# A nanobody against molybdopterin-guanine dinucleotide biosynthesis protein B

Our target is molybdopterin-guanine dinucleotide biosynthesis protein B from Marininema.

Target sequence: MTRHHPPVLQIVGHANSGKTTLITQLVAQLSTMGYRVGTIKHHSGKLELDTRGKDSWLHREAGAVPVTLVSQNQTAVYYSQPRSLAELLLHYSQTDLVLVEGFKRENYPKWALLKTGESLDWLEELTYLEAVVVSEPVGHFPYDVYYTHEVGQMARMLSRKIDLEKG

Starting nanobody, numbered sequentially along the chain: QVQLQESGGGLVQPGGSLRLSCIASGRTSDIISMGWFRQVPGKERTFVSGILFSDDKTYYVNSVKGRFTISRDRAKNTVYLQMNSLKPEDTAVYYCAATIYNSPEIYWGQGTQVTVSS

Folding the sequences together gives this model.
């Protein structure tokens, strides 16, 4: 059995810390460097992804699982139950890297976004924390540090990670 | 917020060479990277080459390695794609692309046609 997922990096942080902004900037940057990047986002709580009354919604309400909707330019697949991060990653074999927004209790490499002045206690609960990302200069800090304006440098670090996995 | 203008496309015989240029204007101080994609009618735009502005690290799709060279003129906000040993399968519209700090968008030029035909 030789199934492998691509490298994974979790981007974690409190609400409004800038996770989505960072991820979208990294995706755009890595794409213009020739990498295929996938993303996964954790949403806590219940969420209605489809529109009530659409054909695909009606299929799901009738008990179909999964339901796939294909258009001229897009494909969506709906599952009726949550899927684990490990299961989801099996679908990313065609990507070079997966950026995961959230899932902070999962055990993949992580970068943590910090707000200015935020307590650092929650960082001690994280596994595989590799770096923190901040918007303003910090004093002594016990983690590797990137700044939010250093997207190019962050993308280069991720490029190296991708290239090492490819051999 | 960044405008890109390509030039240098044209018709060339197999084995020939072309040099594409892309001039950036607007928020050029915020550029993180620039590069080239190409598109054949009816297909998606695909990556060709890129250059990261922080350290001039270059990237290429495997099919052009050794034949194409990306470079830039730091003073002119211009990126070049030297295309040597051109093949019929290199025929496409070539688009300049740029990324800038604090924007999720990839900025695109209008494209320049490259045609390799015997």
């Amino acid at each position: 059995m030789t199934r492998h997922h691509p490298p994974v990096l979790q981007i974690v942080g409190h609400a409004n810390s800038g996770k989505t902004t960072l991820i979208t900037q990294l995706v755009a940057q890595l794409s213009t460097m020739g990498y295929r990047v996938g993303t996964i986002k954790h949403h806590s709580g219940k969420l209605e992804l489809d529109t009530r009354g659409k054909d695909s919604w009606l299929h799901r309400e009738a008990g179909a699982v999964p339901v796939t909707l294909v258009s001229q330019n897009q494909t969506a697949v709906y599952y009726s139950q949550p899927r684990s991060l490990a299961e989801l990653l099996l679908h990313y074999s065609q990507t070079d890297l997966v950026l995961v927004e959230g899932f902070k209790r999962e055990n993949y490499p992580k970068w943590a976004l910090l707000k200015t002045g935020e307590s650092l206690d929650w960082l001690e609960e994280l596994t595989y924390l590799e770096a923190v990302v901040v918007s303003e200069p910090v004093g002594h800090f016990p983690y590797d540090v990137y700044y939010t304006h250093e997207v190019g440098q962050m993308a280069r670090m991720l490029s190296r990670k991708i290239d090492l996995e490819k051999g | 917020q960044v405008q890109l203008q390509e030039s240098g496309g044209g018709l060339v015989q197999p084995g020939g060479s072309l040099r594409l240029s892309c001039i950036a204007s607007g928020r050029t101080s915020d550029i993180i990277s620039m590069g080239w994609f190409r598109q054949v009618p009816g297909k998606e735009r695909t990556f060709v080459s890129g250059i990261l502005f922080s350290d001039d690290k270059t990237y290429y799709v495997n099919s052009v390695k050794g034949r194409f060279t990306i470079s830039r003129d730091r003073a002119k906000n211009t990126v070049y794609l030297q295309m040597n040993s051109l093949k019929p399968e290199d025929t496409a519209v070539y688009y300049c692309a740029a990324t800038i700090y604090n924007s999720p968008e990839i900025y695109w030029g209008q494209g320049t046609q490259v045609t390799v035909s015997s």

Every structure and binding outcome here is a computed prediction, and none is measured.

## Around the target's Gln29 and Met33

We begin with Y59R/S103N, and the binder is expected to bind far less tightly than its parent, the starting design. The parent's Tyr59, in CDR2, rests against the target's Met33 and Tyr35, while its Ser103, in CDR3, only grazes target Gln25. The mutant cannot be placed reliably. Putting a charge on that hydrophobic patch is a plausible cause, though we cannot separate the mutations.

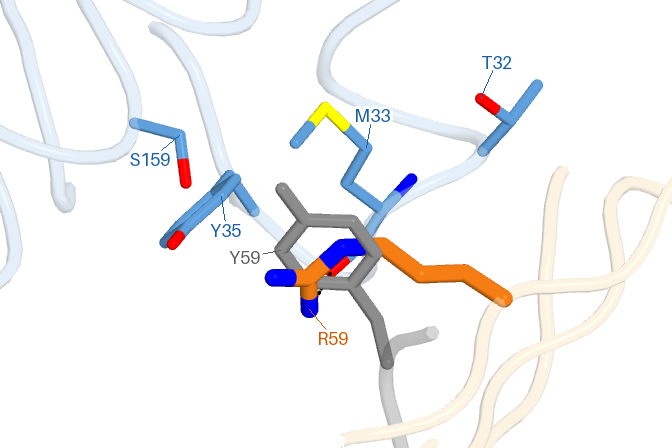
Y59R near target Met33 and Tyr35, with the old side chain gray, the new one orange and target residues blue. The close-ups each come from a single predicted structure, whose polar contacts are dashed; a bond that most other predictions lack is treated as absent in the text.

Next comes I32F/Y101S, which seems to help predicted binding greatly. In CDR1, Ile32 touches the target's Gln29 and Val151; the larger phenylalanine lies against Gln29, Met33 and Gly152, perhaps filling the space between helices better. CDR3 position 101 makes only glancing contact either way. Elsewhere, the binder's Thr99 loses its hydrogen bond to target Gln29, while its Ser54 and Asn102 gain bonds to target Arg156 and Gln25, respectively. This becomes the parent.

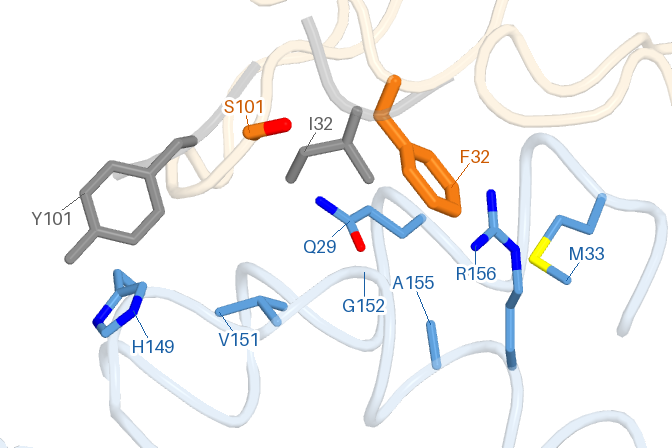
I32F/Y101S with target Gln29, Met33, Val151 and Gly152.

T99N/S101H on this target is a probable impairment, and a large one. In the parent's CDR3, Thr99 sits against target Ala28 and Thr32, and Ser101 brushes target Gln29. Asparagine may be too polar for those methyl groups, but we have no trustworthy mutant complex to check.

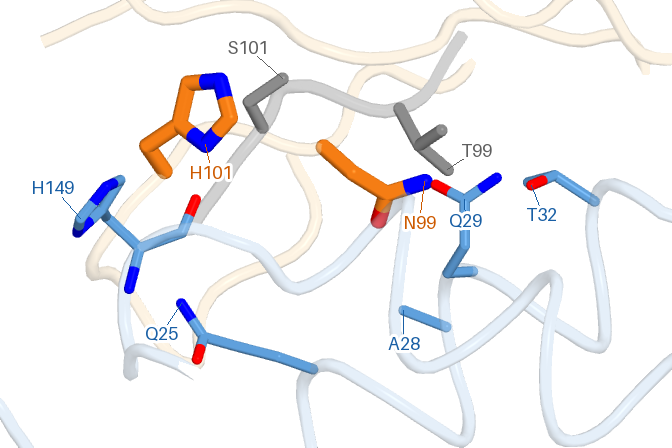
T99N/S101H with target Ala28, Gln29 and Thr32.

What happens to predicted binding with F32I/I100L is that it goes down. Restoring Ile32 trades contact with the target's Met33 and Gly152 for Val151, and the hydrogen bonds recently gained by binder Ser54 and Asn102 disappear. In CDR3, Leu100 loses isoleucine's light touch on target Gln29. This suggests the ring matters, although the trial does not isolate it.

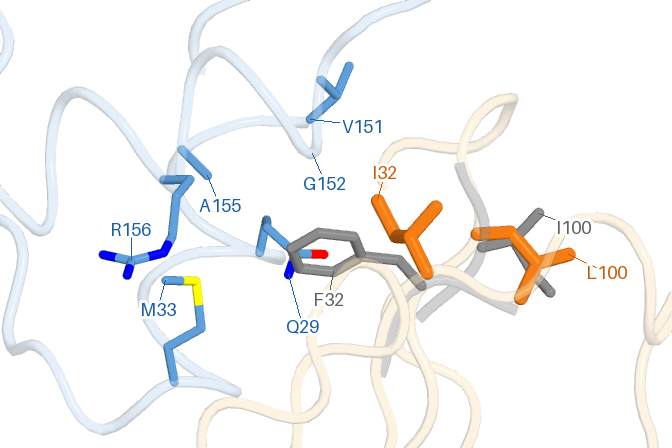
F32I/I100L with target Gln29, Met33, Val151 and Gly152.

## CDR3 and the target's His149 to Gly152

S101E/N102L is predicted to be favorable for binding. Where serine hardly reaches the target, Glu101 hydrogen-bonds to the backbone of target Val151 and Gly152, and its own backbone bonds to target Gln29. Val151 and Gly152 begin a helix, where exposed amide groups typically welcome a carboxylate. Leu102 gives up asparagine's bond to the backbone of target His149, but still leans on that residue and keeps its backbone bond to target Gln25. We carry both mutations forward.

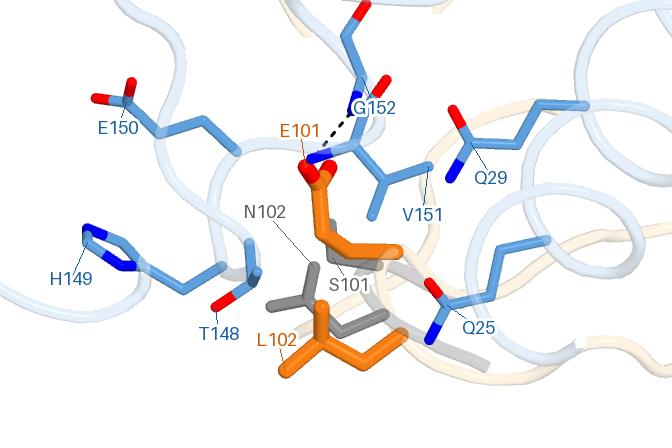
S101E/N102L with target Gln25, Gln29, His149, Val151 and Gly152.

## Along the target's Ala28 to Tyr35

With F32Q/Y59S/I106L, we expect much weaker binding. The parent's Phe32 and Tyr59 both touch target Met33, and its Ile106, in CDR3, covers target Ala28 and Thr32. No dependable arrangement emerges for the mutant. Replacing both rings with polar groups may strip away the methionine's hydrophobic cover.

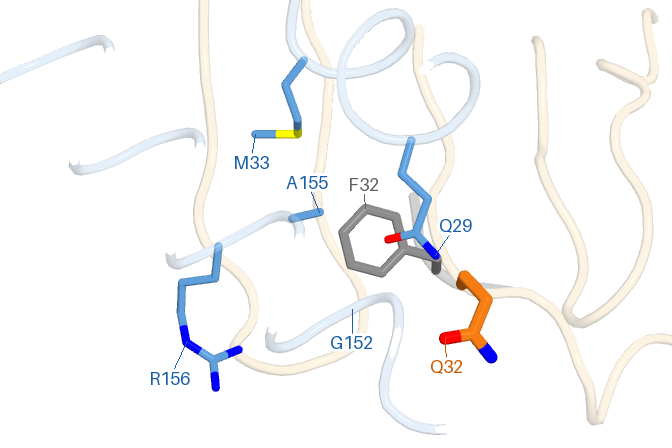
F32Q with target Gln29, Met33 and Gly152.

A quick look at S54Y/T99Y: it seems to hurt predicted binding badly. In the parent, Ser54 of CDR2 hydrogen-bonds to target Arg156, and Thr99 fits against target Ala28 and Thr32. Either tyrosine might be too bulky, but the mutant's placement is too uncertain to say.

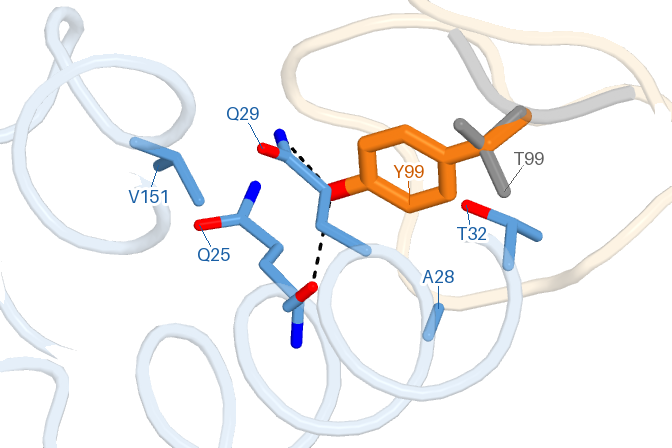
T99Y with target Ala28, Gln29 and Thr32.

For F32L/Y59I, the prediction is a large impairment. The binder again loses both rings beside target Met33, and again there is no convincing complex. Since these replacements are nonpolar, I infer that hydrophobicity alone is insufficient, and that at least one position needs a ring's reach or shape.

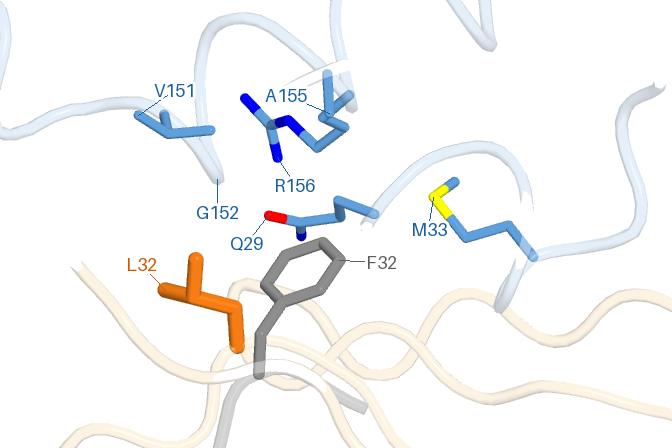
F32L with target Gln29, Met33 and Gly152.

## Around the target's Gln25, Thr32 and His149

With S33T/L102N, predicted binding stays about where it is. In CDR1, Ser33's hydrogen bond to target Thr32 gives way to simple packing. Asn102 bonds to the backbone of target His149 and Val151, but binder Glu101 loses its bonds to target Gln29 and Val151. Gains and losses may cancel, and we keep the parent.

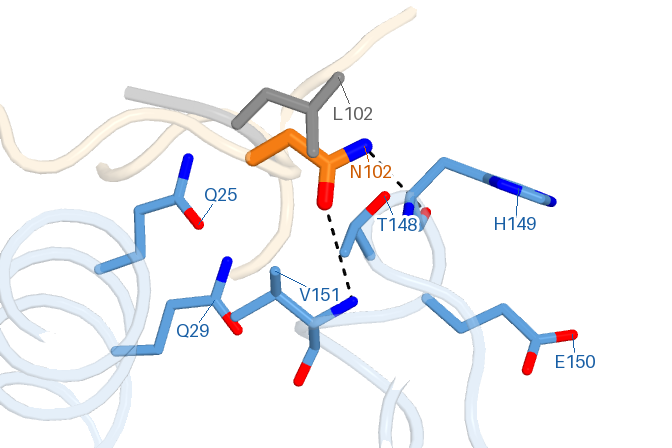
L102N with target Gln25, Gln29, His149 and Val151.

D55Q/L102N is computed to be unfavorable for binding. In CDR2, Asp55 just reaches target Arg156, whereas Gln55 has no lasting contact. Asn102 keeps leucine's contacts and adds a bond to the backbone of target His149. Losing a negative charge near arginine may be the cost, though the contacts do not settle it.

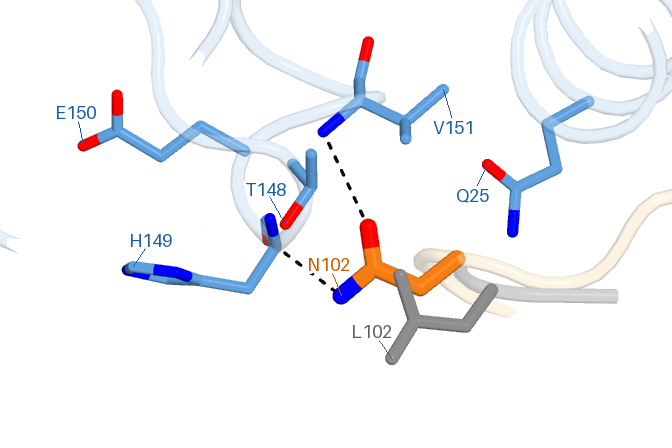
L102N with target Gln25, His149 and Val151.

In this binder, L102S/I106F reduces predicted binding. Ser102 loses both leucine's packing against target His149 and its backbone bond to target Gln25, and neighboring Glu101 loses its bond to target Gln29. Phe106 keeps the target's Ala28 and Thr32 and adds Ser31, apparently too little to compensate.

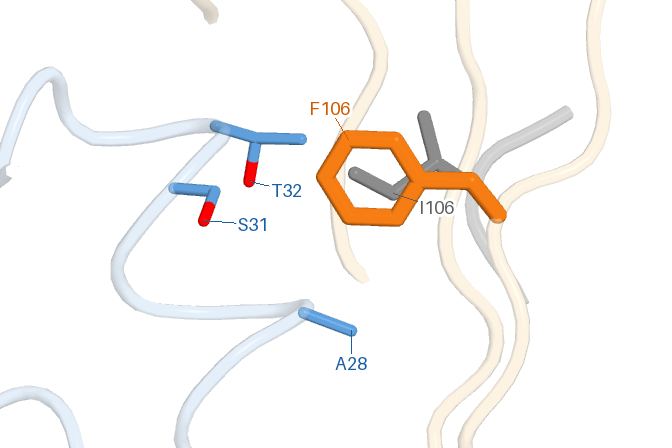
I106F with target Ala28, Ser31 and Thr32.

## The binder's loops around target Gln29

With T99A/I100L/E105Y, the binder is expected to bind more tightly. The smaller Ala99 keeps target Thr32 and exchanges Ala28 for Gln29. Leu100 makes a backbone hydrogen bond to that glutamine, which isoleucine only brushes. Position 105, also in CDR3, skims target Ala28 before and after. Since I100L makes no such bond in its earlier trial, alanine may be letting the loop settle closer. All three mutations enter the parent.

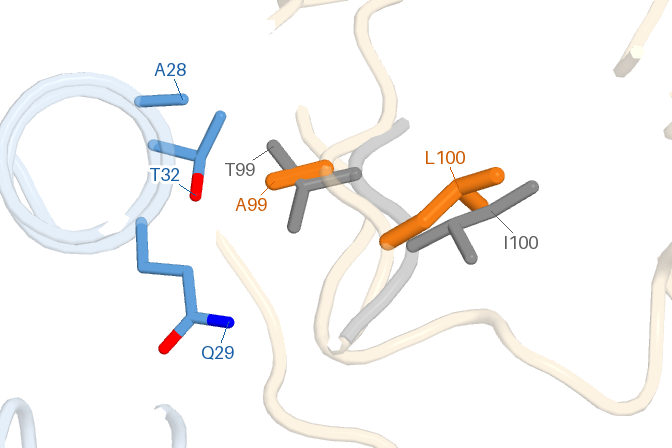
T99A/I100L with target Ala28, Gln29 and Thr32.

Now F32N/E101Y, which seems to hurt modeled binding severely. Asn32 hydrogen-bonds to target Gln29 but loses the ring's contacts with Met33 and Gly152. Tyr101 merely grazes Gln29, making none of glutamate's hydrogen bonds. A regained bond from binder Ser54 to target Arg156 appears insufficient to cover those losses.

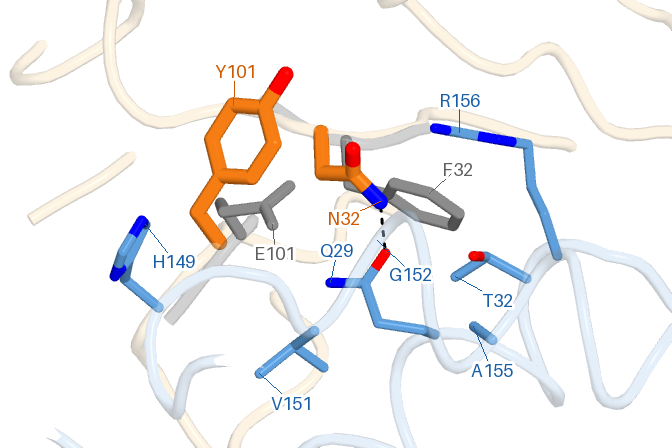
F32N/E101Y with target Gln29, Val151 and Gly152.

A99Y/P104T on this target is a probable major impairment. Tyr99 adds contact with target Ala28 and a bond to the backbone of Gln25, while Thr104, in CDR3, touches target Thr24 as proline does. However, the binder's Leu100 and Glu101 lose their backbone bonds to target Gln29, and its Phe32 leaves target Met33. Bulk at 99 may push the loop out of position.

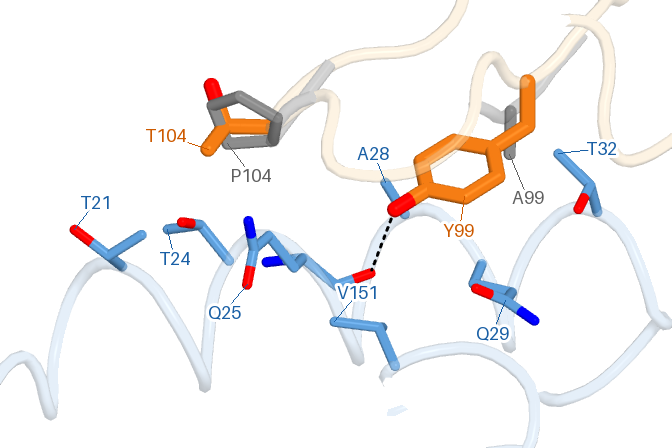
A99Y/P104T with target Thr24, Gln25, Ala28 and Gln29.

What happens with F32L/L100I is that predicted binding falls sharply. Leu32 retains the target's Gln29 and Gly152 but misses Met33. Ile100 loses the backbone bond to Gln29, as does binder Glu101, which also releases Gly152. Isoleucine's branching near the backbone may distort CDR3. A salt bridge forms between binder Asp55 and target Arg156 without rescuing the design.

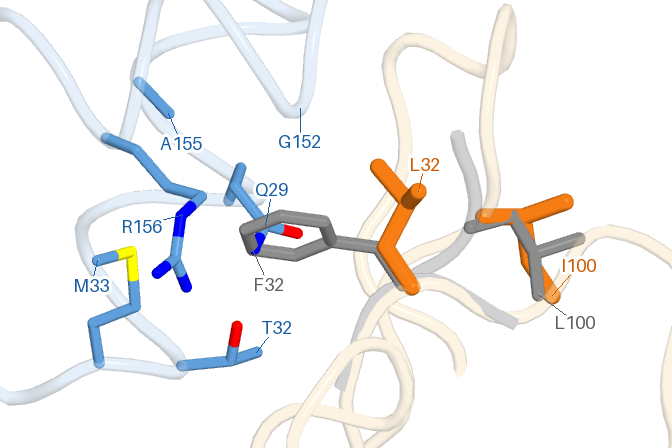
F32L/L100I with target Gln29, Met33 and Gly152.

Y59V/E101Q is predicted to be strongly unfavorable for binding. Where Tyr59 covers the target's Met33 and Tyr35, the short valine scarcely reaches Met33. Gln101 keeps the backbone bond to target Gln29 but loses those to Val151 and Gly152. Binder Phe47 also slips off target Thr32, and binder Leu52 off target Arg156, suggesting a wider loosening.

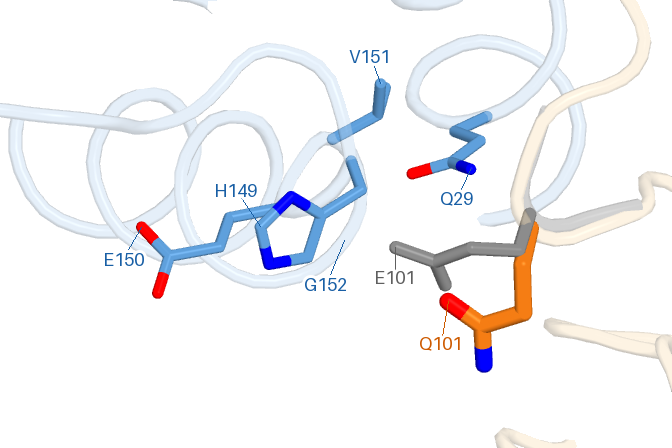
E101Q with target Gln29, Val151 and Gly152.

In this binder, E101N/P104L does not appreciably alter predicted binding. Asn101 keeps the backbone bond to target Gln29 and loses those to Val151 and Gly152. Leu104 extends proline's contact with target Thr24 to Thr21 and Gln25. Either that packing compensates, or glutamate's side-chain bonds matter less than they appear to. The parent stays.

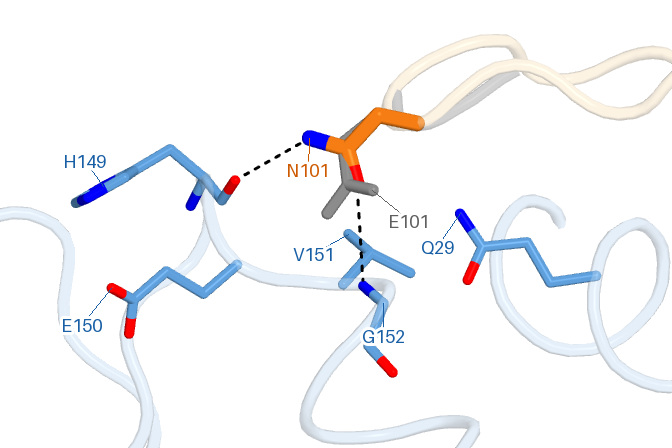
E101N with target Gln29, Val151 and Gly152.

## The whole interface

Our best design carries I32F/T99A/I100L/Y101E/N102L/E105Y. It has a confidently modeled interface and is predicted to bind far better than the start.

Its sequence: QVQLQESGGGLVQPGGSLRLSCIASGRTSDIFSMGWFRQVPGKERTFVSGILFSDDKTYYVNSVKGRFTISRDRAKNTVYLQMNSLKPEDTAVYYCAAALELSPYIYWGQGTQVTVSS

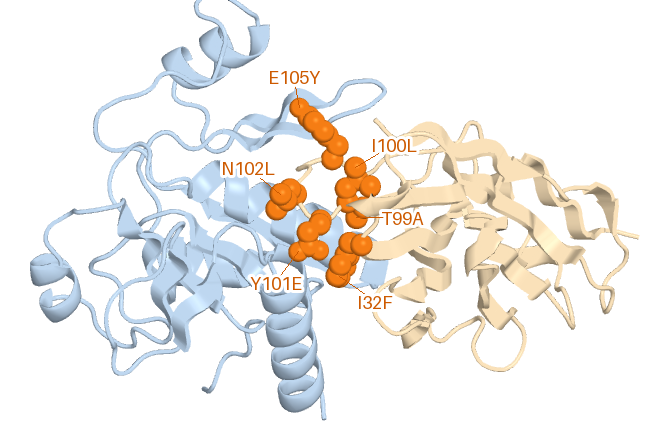
The final complex, with the target pale blue, the binder pale orange and side chains that differ from the start as orange spheres.

So what does this target want? Because the mutations come in groups, our answer for each position is an inference. The predictions favor aromatic rings at binder positions 32 and 59, beside target Met33; every trial removing either fares worse. The binder's framework Phe37 and Phe47, with its Leu52 and Ile106, complete the hydrophobic cover over target Thr32 and Met33.

In CDR3, the predictions favor a small residue at 99 followed by leucine, with the backbone at 100 and 101 bonding to target Gln29. Glutamate at 101 suits the start of the target helix at Val151, although asparagine is tolerated alongside Leu104. Leucine at 102 suits packing against target His149.

They disfavor tyrosine at 99, polar or smaller aliphatic replacements for the rings, and possibly removing the charge at 55. Above all, be wary of extra side-chain contacts that come at the expense of CDR3's backbone hydrogen bonds.